# Designing a minibinder for a DUF6869 protein

How does a small protein grip a surface where broad aromatic rings, glycines and charges of both signs sit side by side? Rings offer something to pack against, while glycines leave the backbone exposed. Any polar group that gets covered gives up water and needs a new partner in return.

That is the problem posed by the target here, a DUF6869 domain-containing protein from Pseudomonadota. The binder has 77 residues, and each round makes a mutation in the best design so far, called the reference. All structures, and all verdicts on whether a mutation helps, hurts or changes nothing, are computed rather than measured.

Target sequence: MDSYDRWKQLGRPVGYLMECWLAAQSPDPQVKEEYGWAFMEPVDDARDNPERAWEYILFAANDPRFSGHHMGVMAAGALEDLLSHHGPAFIDLVEKEAQTNPRFAWMLGGVWKFQMSDEIWNRVQAVWNRRGWDGTPAEVL

Starting binder: GRELTEEEKEKVRERVRIPVTMLYIEAKADAVAISNKLGPEELTEILSKAFQKISALLPEIIEATSKEAIKELEEAS

This is the structural model for those sequences.
Amino acid sequence: MDSYDRWKQLGRPVGYLMECWLAAQSPDPQVKEEYGWAFMEPVDDARDNPERAWEYILFAANDPRFSGHHMGVMAAGALEDLLSHHGPAFIDLVEKEAQTNPRFAWMLGGVWKFQMSDEIWNRVQAVWNRRGWDGTPAEVL
Amino acid sequence: GRELTEEEKEKVRERVRIPVTMLYIEAKADAVAISNKLGPEELTEILSKAFQKISALLPEIIEATSKEAIKELEEAS
């Protein structure tokens, strides 16, 4: 049974997916083939199932196994896409989380505008932590 | 094989989408981290070189993954 089928069998737990997501970061092509589905889930969900994408984003922001690099990948992928596709629905949650969670505020600093409206983009910029992203030393907690 | 069904074509497209998406997002994350440390002129040069490298790698990844997916479909038939 491959890891994707096992995840489904377990009821699609967030923690199991995020373990596989971490494994997918391997440079080994064979490992990427085994776990690549887990990399895709937050990206696809950012468009199609945004509440699940939000769960994955928060998991990465709150679990110390996720390095600054991992948070950068989450920012460039699922978080940026979530705000581009569902900005109005999630911007209040993003603001609240950024104001109370330093790791999330830093992750948020890694997003680009992409397809965000000017309003969403301005609100994101008002709450993010750009240290390490703007040429100053990173301050990742 | 010969002529792939629409279902088989979709399986190949989904198989290829994974490494292509991973390469794109990983490269974008690296570009963002670099862009915040450099001035605009130096940044433009580094990003151009990075995207040139990505463009060169994409055909190889797509070809290798497509061949593997097609081979698996042919062996299953």

Round 1. A33Y puts an aromatic ring on the binder's first helix. The starting design has no reliable placement on the target, so Ala33 has no contacts to describe. The mutation is predicted to be neutral. The placement remains uncertain, and the start stays the reference.

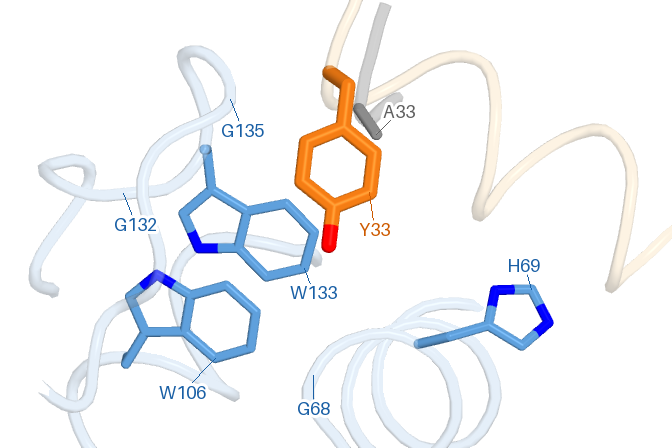
A33Y, with the old side chain in gray, the new one in orange and target residues, including His69, Trp106 and Trp133, in blue. Here and below, any dashes link polar atoms that lie close in one sampled model; only those that persist from model to model count as bonds in the text.

Round 2. K28L removes a positive charge from the same helix, where the partners of Lys28 are likewise unknown. By the model, this design is less likely to bind, and it is dropped. It has no dependable contacts that could explain why.

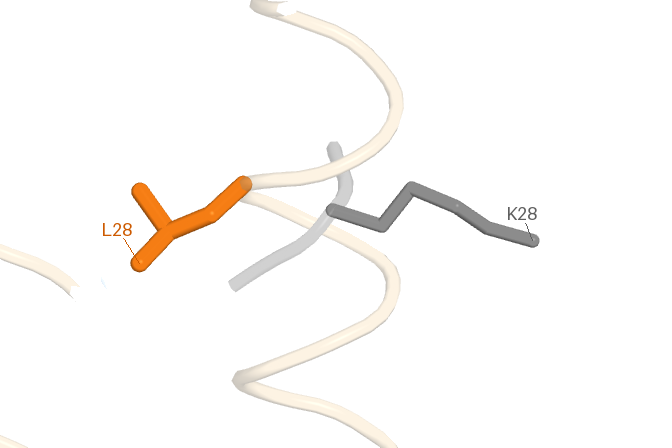
K28L, with the old binder laid onto the new pose and no target residue near enough to draw.

Round 3. V32L lengthens the binder's Val32, a hydrophobic residue with no established partner. Predicted binding is about the same. The extra carbon does not settle the binder in place, and valine stays.

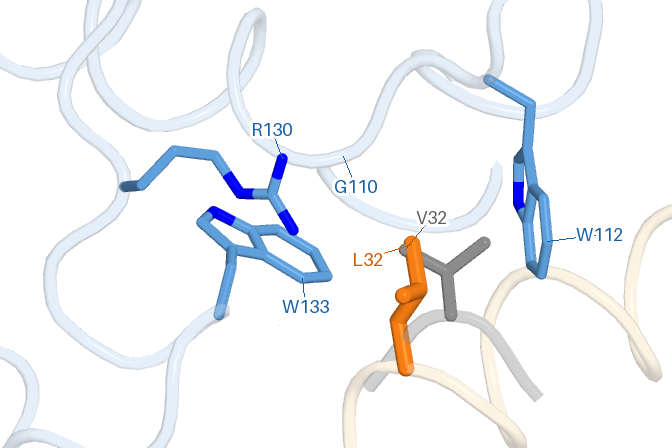
V32L beside target Gly110, Trp112, Arg130 and Trp133.

Round 4. K37Q trades the charge of the binder's Lys37, also without assignable contacts, for a neutral amide. The swap is predicted to be harmless, but it leaves the docking unresolved and is not kept.

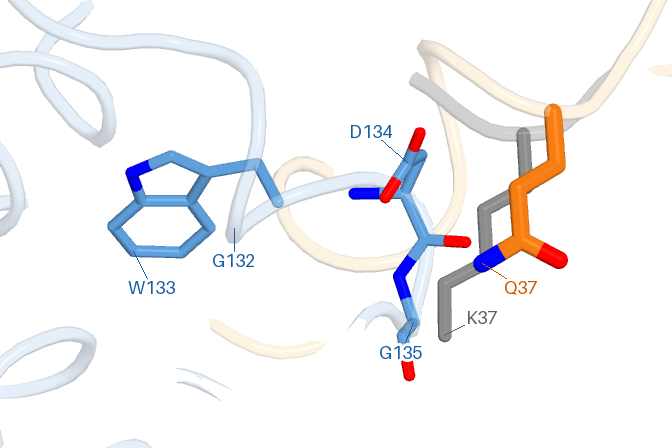
K37Q near target Gly132, Trp133, Asp134 and Gly135.

Round 5. M22I replaces the binder's flexible Met22, whose neighbors on the target are uncertain, with a branched side chain. The model sees neither gain nor loss. No trustworthy arrangement emerges, and the reference stands.

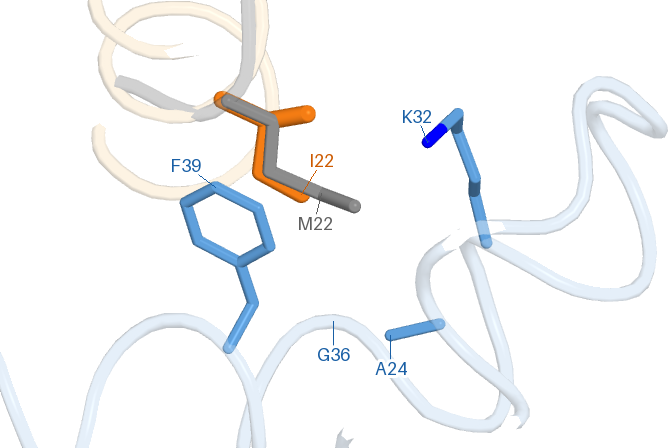
M22I with target Ala24, Lys32, Gly36 and Phe39.

Round 6. V32K gives the binder's Val32, still without defined contacts, a long chain ending in a positive charge. This is a large predicted gain and becomes the reference. The binder now has a credible pose, with its Lys32 lying against target Gly110, Val111, Trp112 and Trp128 and hydrogen bonding to the Val111 backbone. Since leucine did nothing here, the likely key is the amino group, which can donate to a backbone carbonyl.

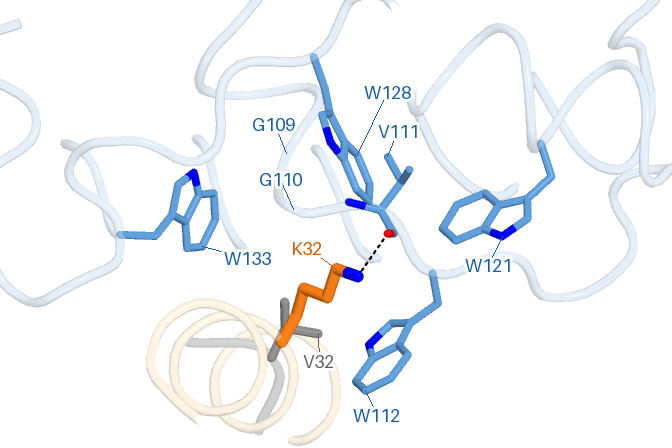
V32K among target Gly109, Gly110, Val111, Trp112 and Trp128.

Round 7. S35V, added on top of V32K, replaces a first-helix serine that only grazes target Trp112 and Arg130. By the model, the design is far more likely to bind, so V32K+S35V is the new reference. Val35 makes the same glancing contacts, but things shift around it. The binder's Lys32 gains a hydrogen bond to the target's Gly109 backbone while giving up packing against Val111 and Trp128, and Ser48 and Phe51 on the binder's second helix come to rest on Trp112. Valine may therefore act indirectly, by adjusting how the helices sit.

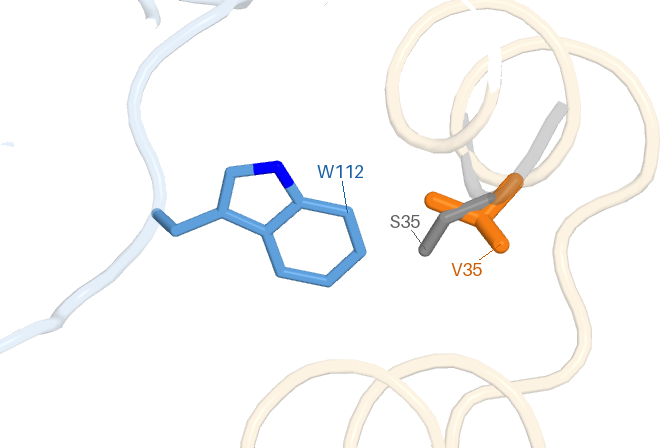
S35V next to target Trp112.

Round 8. N36H alters the binder's Asn36, which hydrogen bonds to the target's Gly109 backbone and both bonds to and leans on Arg130. The mutation is predicted to be harmful and is discarded. His36 rests against target Arg131 without those bonds, and binder Ser48 leaves Trp112. The ring probably cannot put its polar atoms where the amide did.

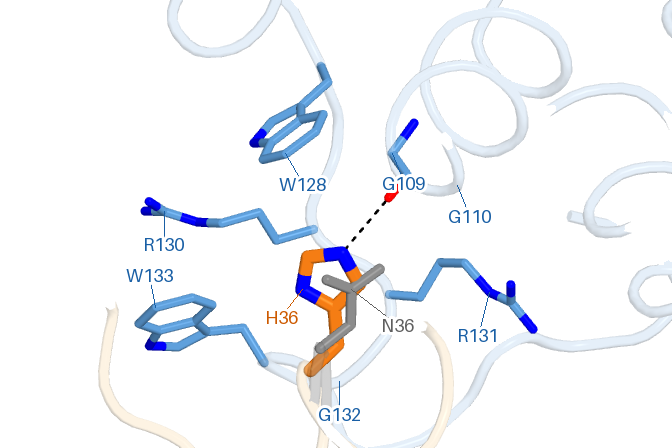
N36H with target Gly109, Arg130, Arg131 and Trp133.

Round 9. S55Y enlarges Ser55, which touches target Phe114 from the binder's second helix. The prediction hardly moves, so serine remains. Tyr55 meets the same phenylalanine, suggesting that more aromatic surface adds little here.

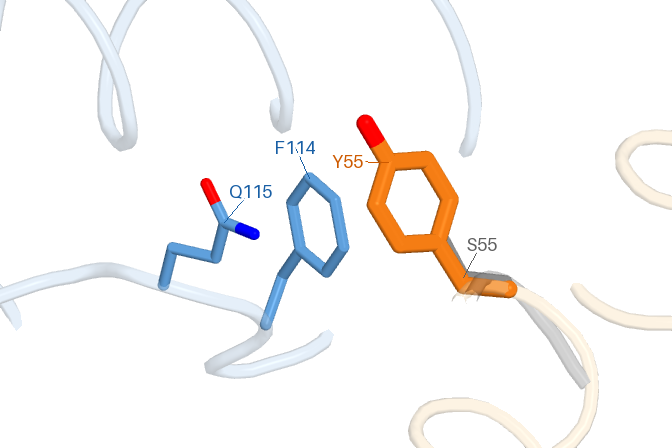
S55Y beside target Phe114 and Gln115.

Round 10. N36A strips away the amide that links binder Asn36 to target Gly109 and Arg130. A large predicted loss follows, and asparagine is retained. Ala36 only contacts target Trp133, and the binder's Lys32 loses its own bond to Gly109. The two binder residues seem to form a shared network, which could explain why alanine costs more than histidine.

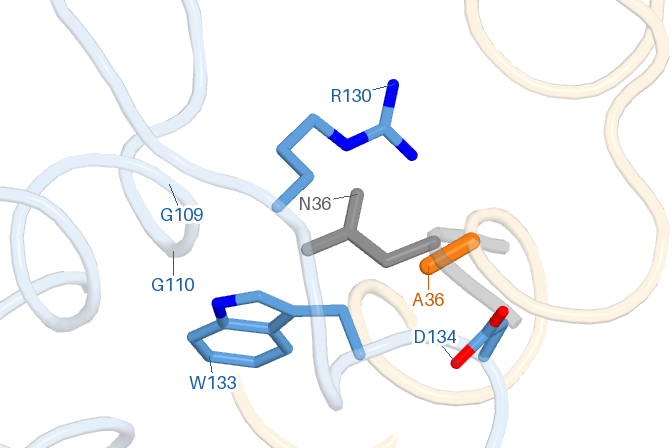
N36A near target Gly109, Gly110, Arg130 and Trp133.

Round 11. S55D places a negative charge where binder Ser55 meets target Phe114. It is predicted to be harmless, though it does not displace the reference. Asp55 has no lasting contact with the target, so the touch on Phe114 looks dispensable.

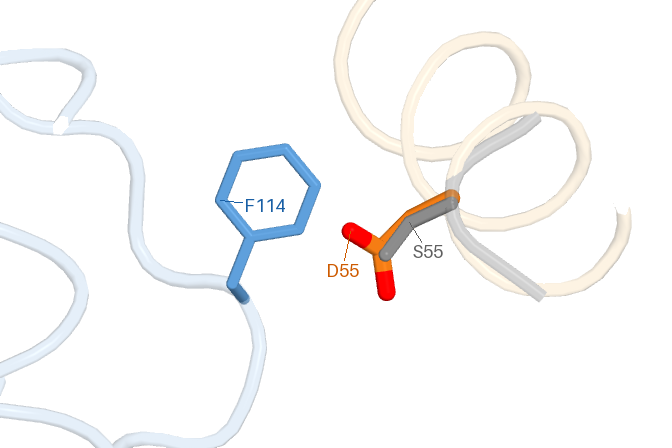
S55D alongside target Phe114.

Round 12. K32Y replaces the binder lysine that bonds to the backbone of target Gly109 and Val111, lies along Gly110 and Trp112, and sits near the like charge of Arg130. The model finds this design far less likely to bind, and it is set aside. Tyr32 bonds instead to the target's Trp106 backbone and presses on Gly109, Gly110, Arg130 and Trp133. Binder Asn36 loses its hydrogen bonds, and the backbone of binder Lys28 loses its bond to Trp112. The bulky ring appears to disrupt the surrounding network.

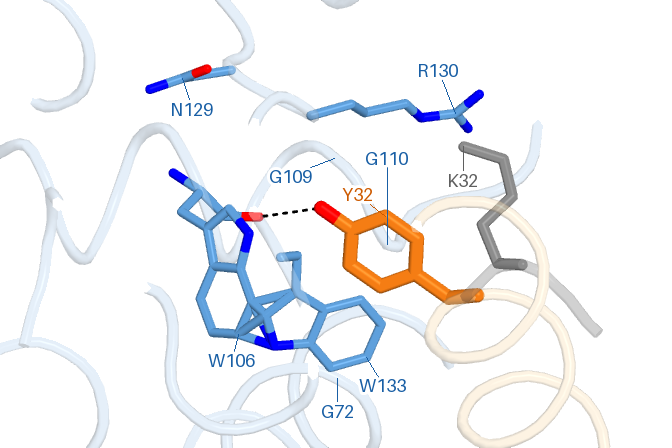
K32Y among target Trp106, Gly109, Gly110, Arg130 and Trp133.

Round 13. K32A cuts the same lysine, with its bonds to target Gly109 and Val111, back to a methyl group. The result is a predicted loss, so lysine stays. Ala32 still touches Gly110 and Trp112 but cannot supply those bonds. New contacts elsewhere, including a hydrogen bond from binder Thr44 to target Arg130, apparently fail to make up the difference.

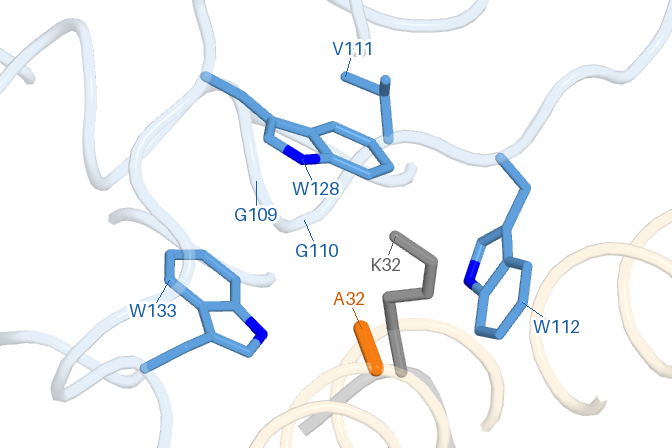
K32A with target Gly109, Gly110, Val111 and Trp112.

Round 14. A31G deletes the methyl group that binder Ala31 sets against target Trp112. This is predicted to be very harmful and is not carried forward. Gly31 scarcely reaches the ring, and binder Leu47, Ser48 and Phe51 all lose their packing on it. The methyl probably completes a cradle for the tryptophan, and glycine may also loosen the helix.

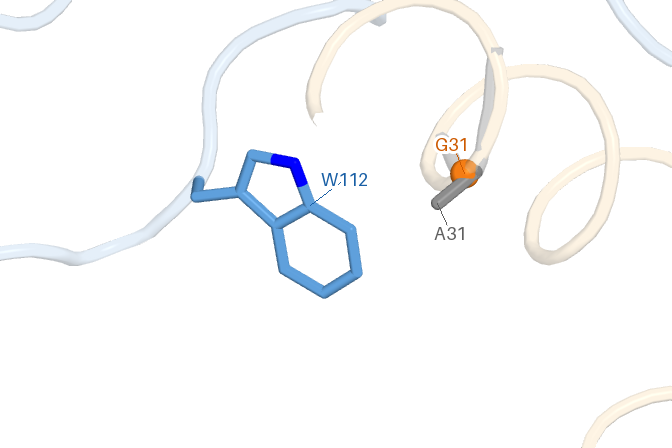
A31G next to target Trp112.

Round 15. K67E reverses the charge of Lys67, on the binder's second helix, which has no persistent target partner. The design is about as likely to bind as before, by the model, and the reference holds. Glu67 finds no partner either, which probably explains the indifference.

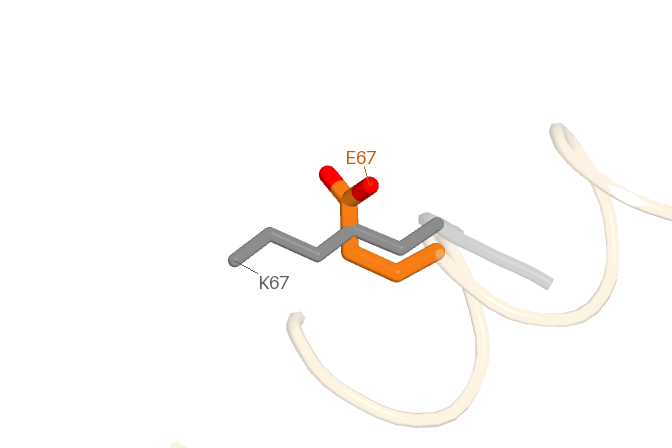
K67E, with no target residue close enough to show.

Round 16. K11E makes the same reversal at Lys11 on the binder's first helix, also free of regular target contact. It is predicted to be harmless but brings no gain and is left out. Glu11 likewise stays unengaged, so its charge seems to matter little.

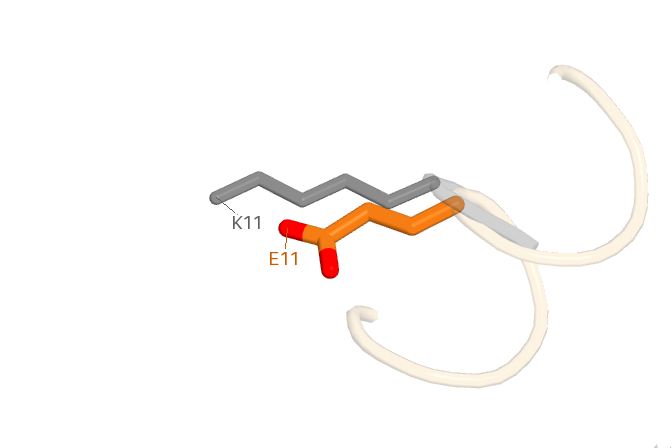
K11E, with no target residue within drawing range.

Round 17. F51M exchanges binder Phe51, which rests on target Trp112, for a flexible hydrophobic chain. The model predicts a loss, and phenylalanine is kept. Met51 only brushes the tryptophan, suggesting that a broad, rigid ring fills this space better.

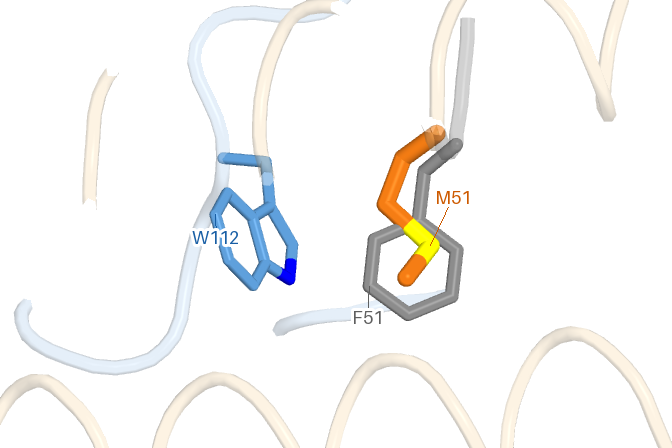
F51M beside target Trp112.

Round 18. T44D introduces an acid at binder Thr44, which lightly touches target Trp112 and Arg130. Predicted binding is essentially unchanged, and the reference stays. Asp44 forms a salt bridge with Arg130, while binder Ser48 slips off Trp112. These effects may cancel, or the bridge may simply not repay the cost of shedding water.

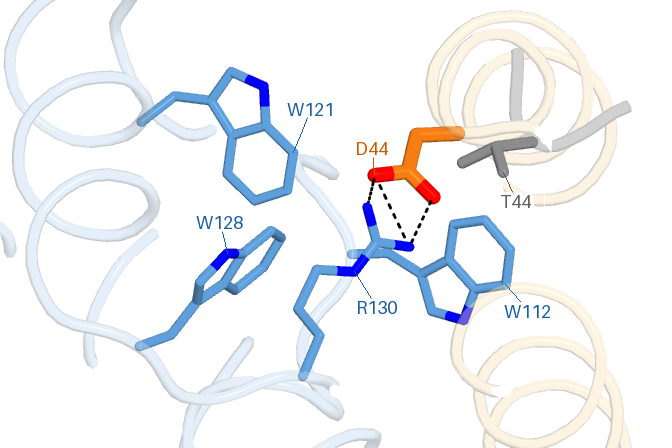
T44D with target Trp112, Trp121, Trp128 and Arg130.

Round 19. K32M keeps much of the length of binder Lys32 but removes the amino group that bonds to target Gly109 and Val111. The predicted loss is large, and the mutation is rejected. Met32 fits against target Gly110, Trp112, Arg130 and Trp133 without hydrogen bonding. Packing, even with the charge repulsion from Arg130 gone, seems a poor substitute for those bonds.

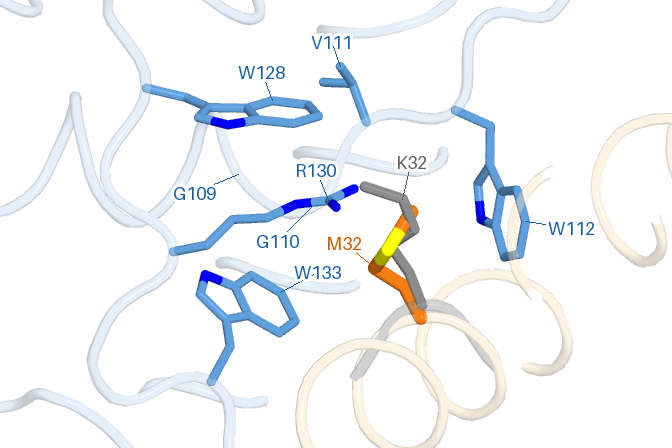
K32M among target Gly110, Trp112, Arg130 and Trp133.

The best design overall is V32K+S35V. It has a confidently predicted interface and is, by the model, far more likely to bind than the start.

Final binder: GRELTEEEKEKVRERVRIPVTMLYIEAKADAKAIVNKLGPEELTEILSKAFQKISALLPEIIEATSKEAIKELEEAS

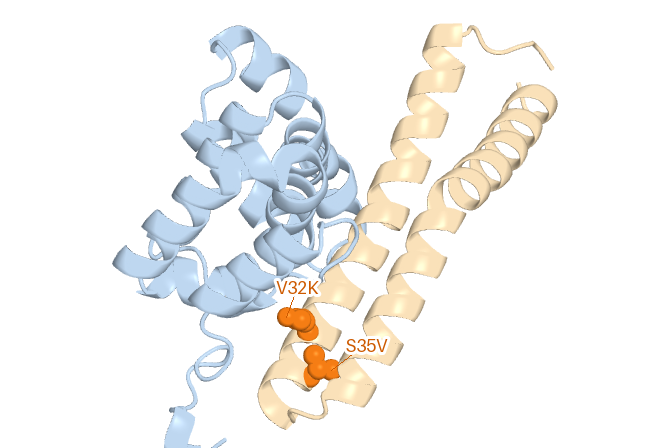
The final complex, with the target in pale blue, the binder in pale orange and the V32K+S35V side chains as orange spheres.

The predictions favor a binder that pairs with the target's backbone at Gly109 and Val111 while enclosing Trp112. The first task calls for lysine at binder position 32 and asparagine at 36. The second suits a small alanine at 31 and an aromatic ring at 51, joined by Leu47 and Ser48. Valine is strongly preferred to serine at 35, despite making little direct contact.

The modelled interface continues along the first helix, where binder Ile18, Thr21, Met22 and Ile25 cover a patch that includes target Phe39, Met40 and Val73. Binder Arg15, Arg17, Glu26 and Lys28 form salt bridges with target Glu33, Asp44, Lys32 and Glu80, respectively, though none of these positions was varied once the pose was defined.

Binder positions 11, 44, 55 and 67 tolerate the mutations tried without predicted benefit. What the predictions disfavor is trading the hydrogen bonds at 32 or 36 for packing, or thinning the cradle around the target's Trp112 with glycine at 31 or methionine at 51.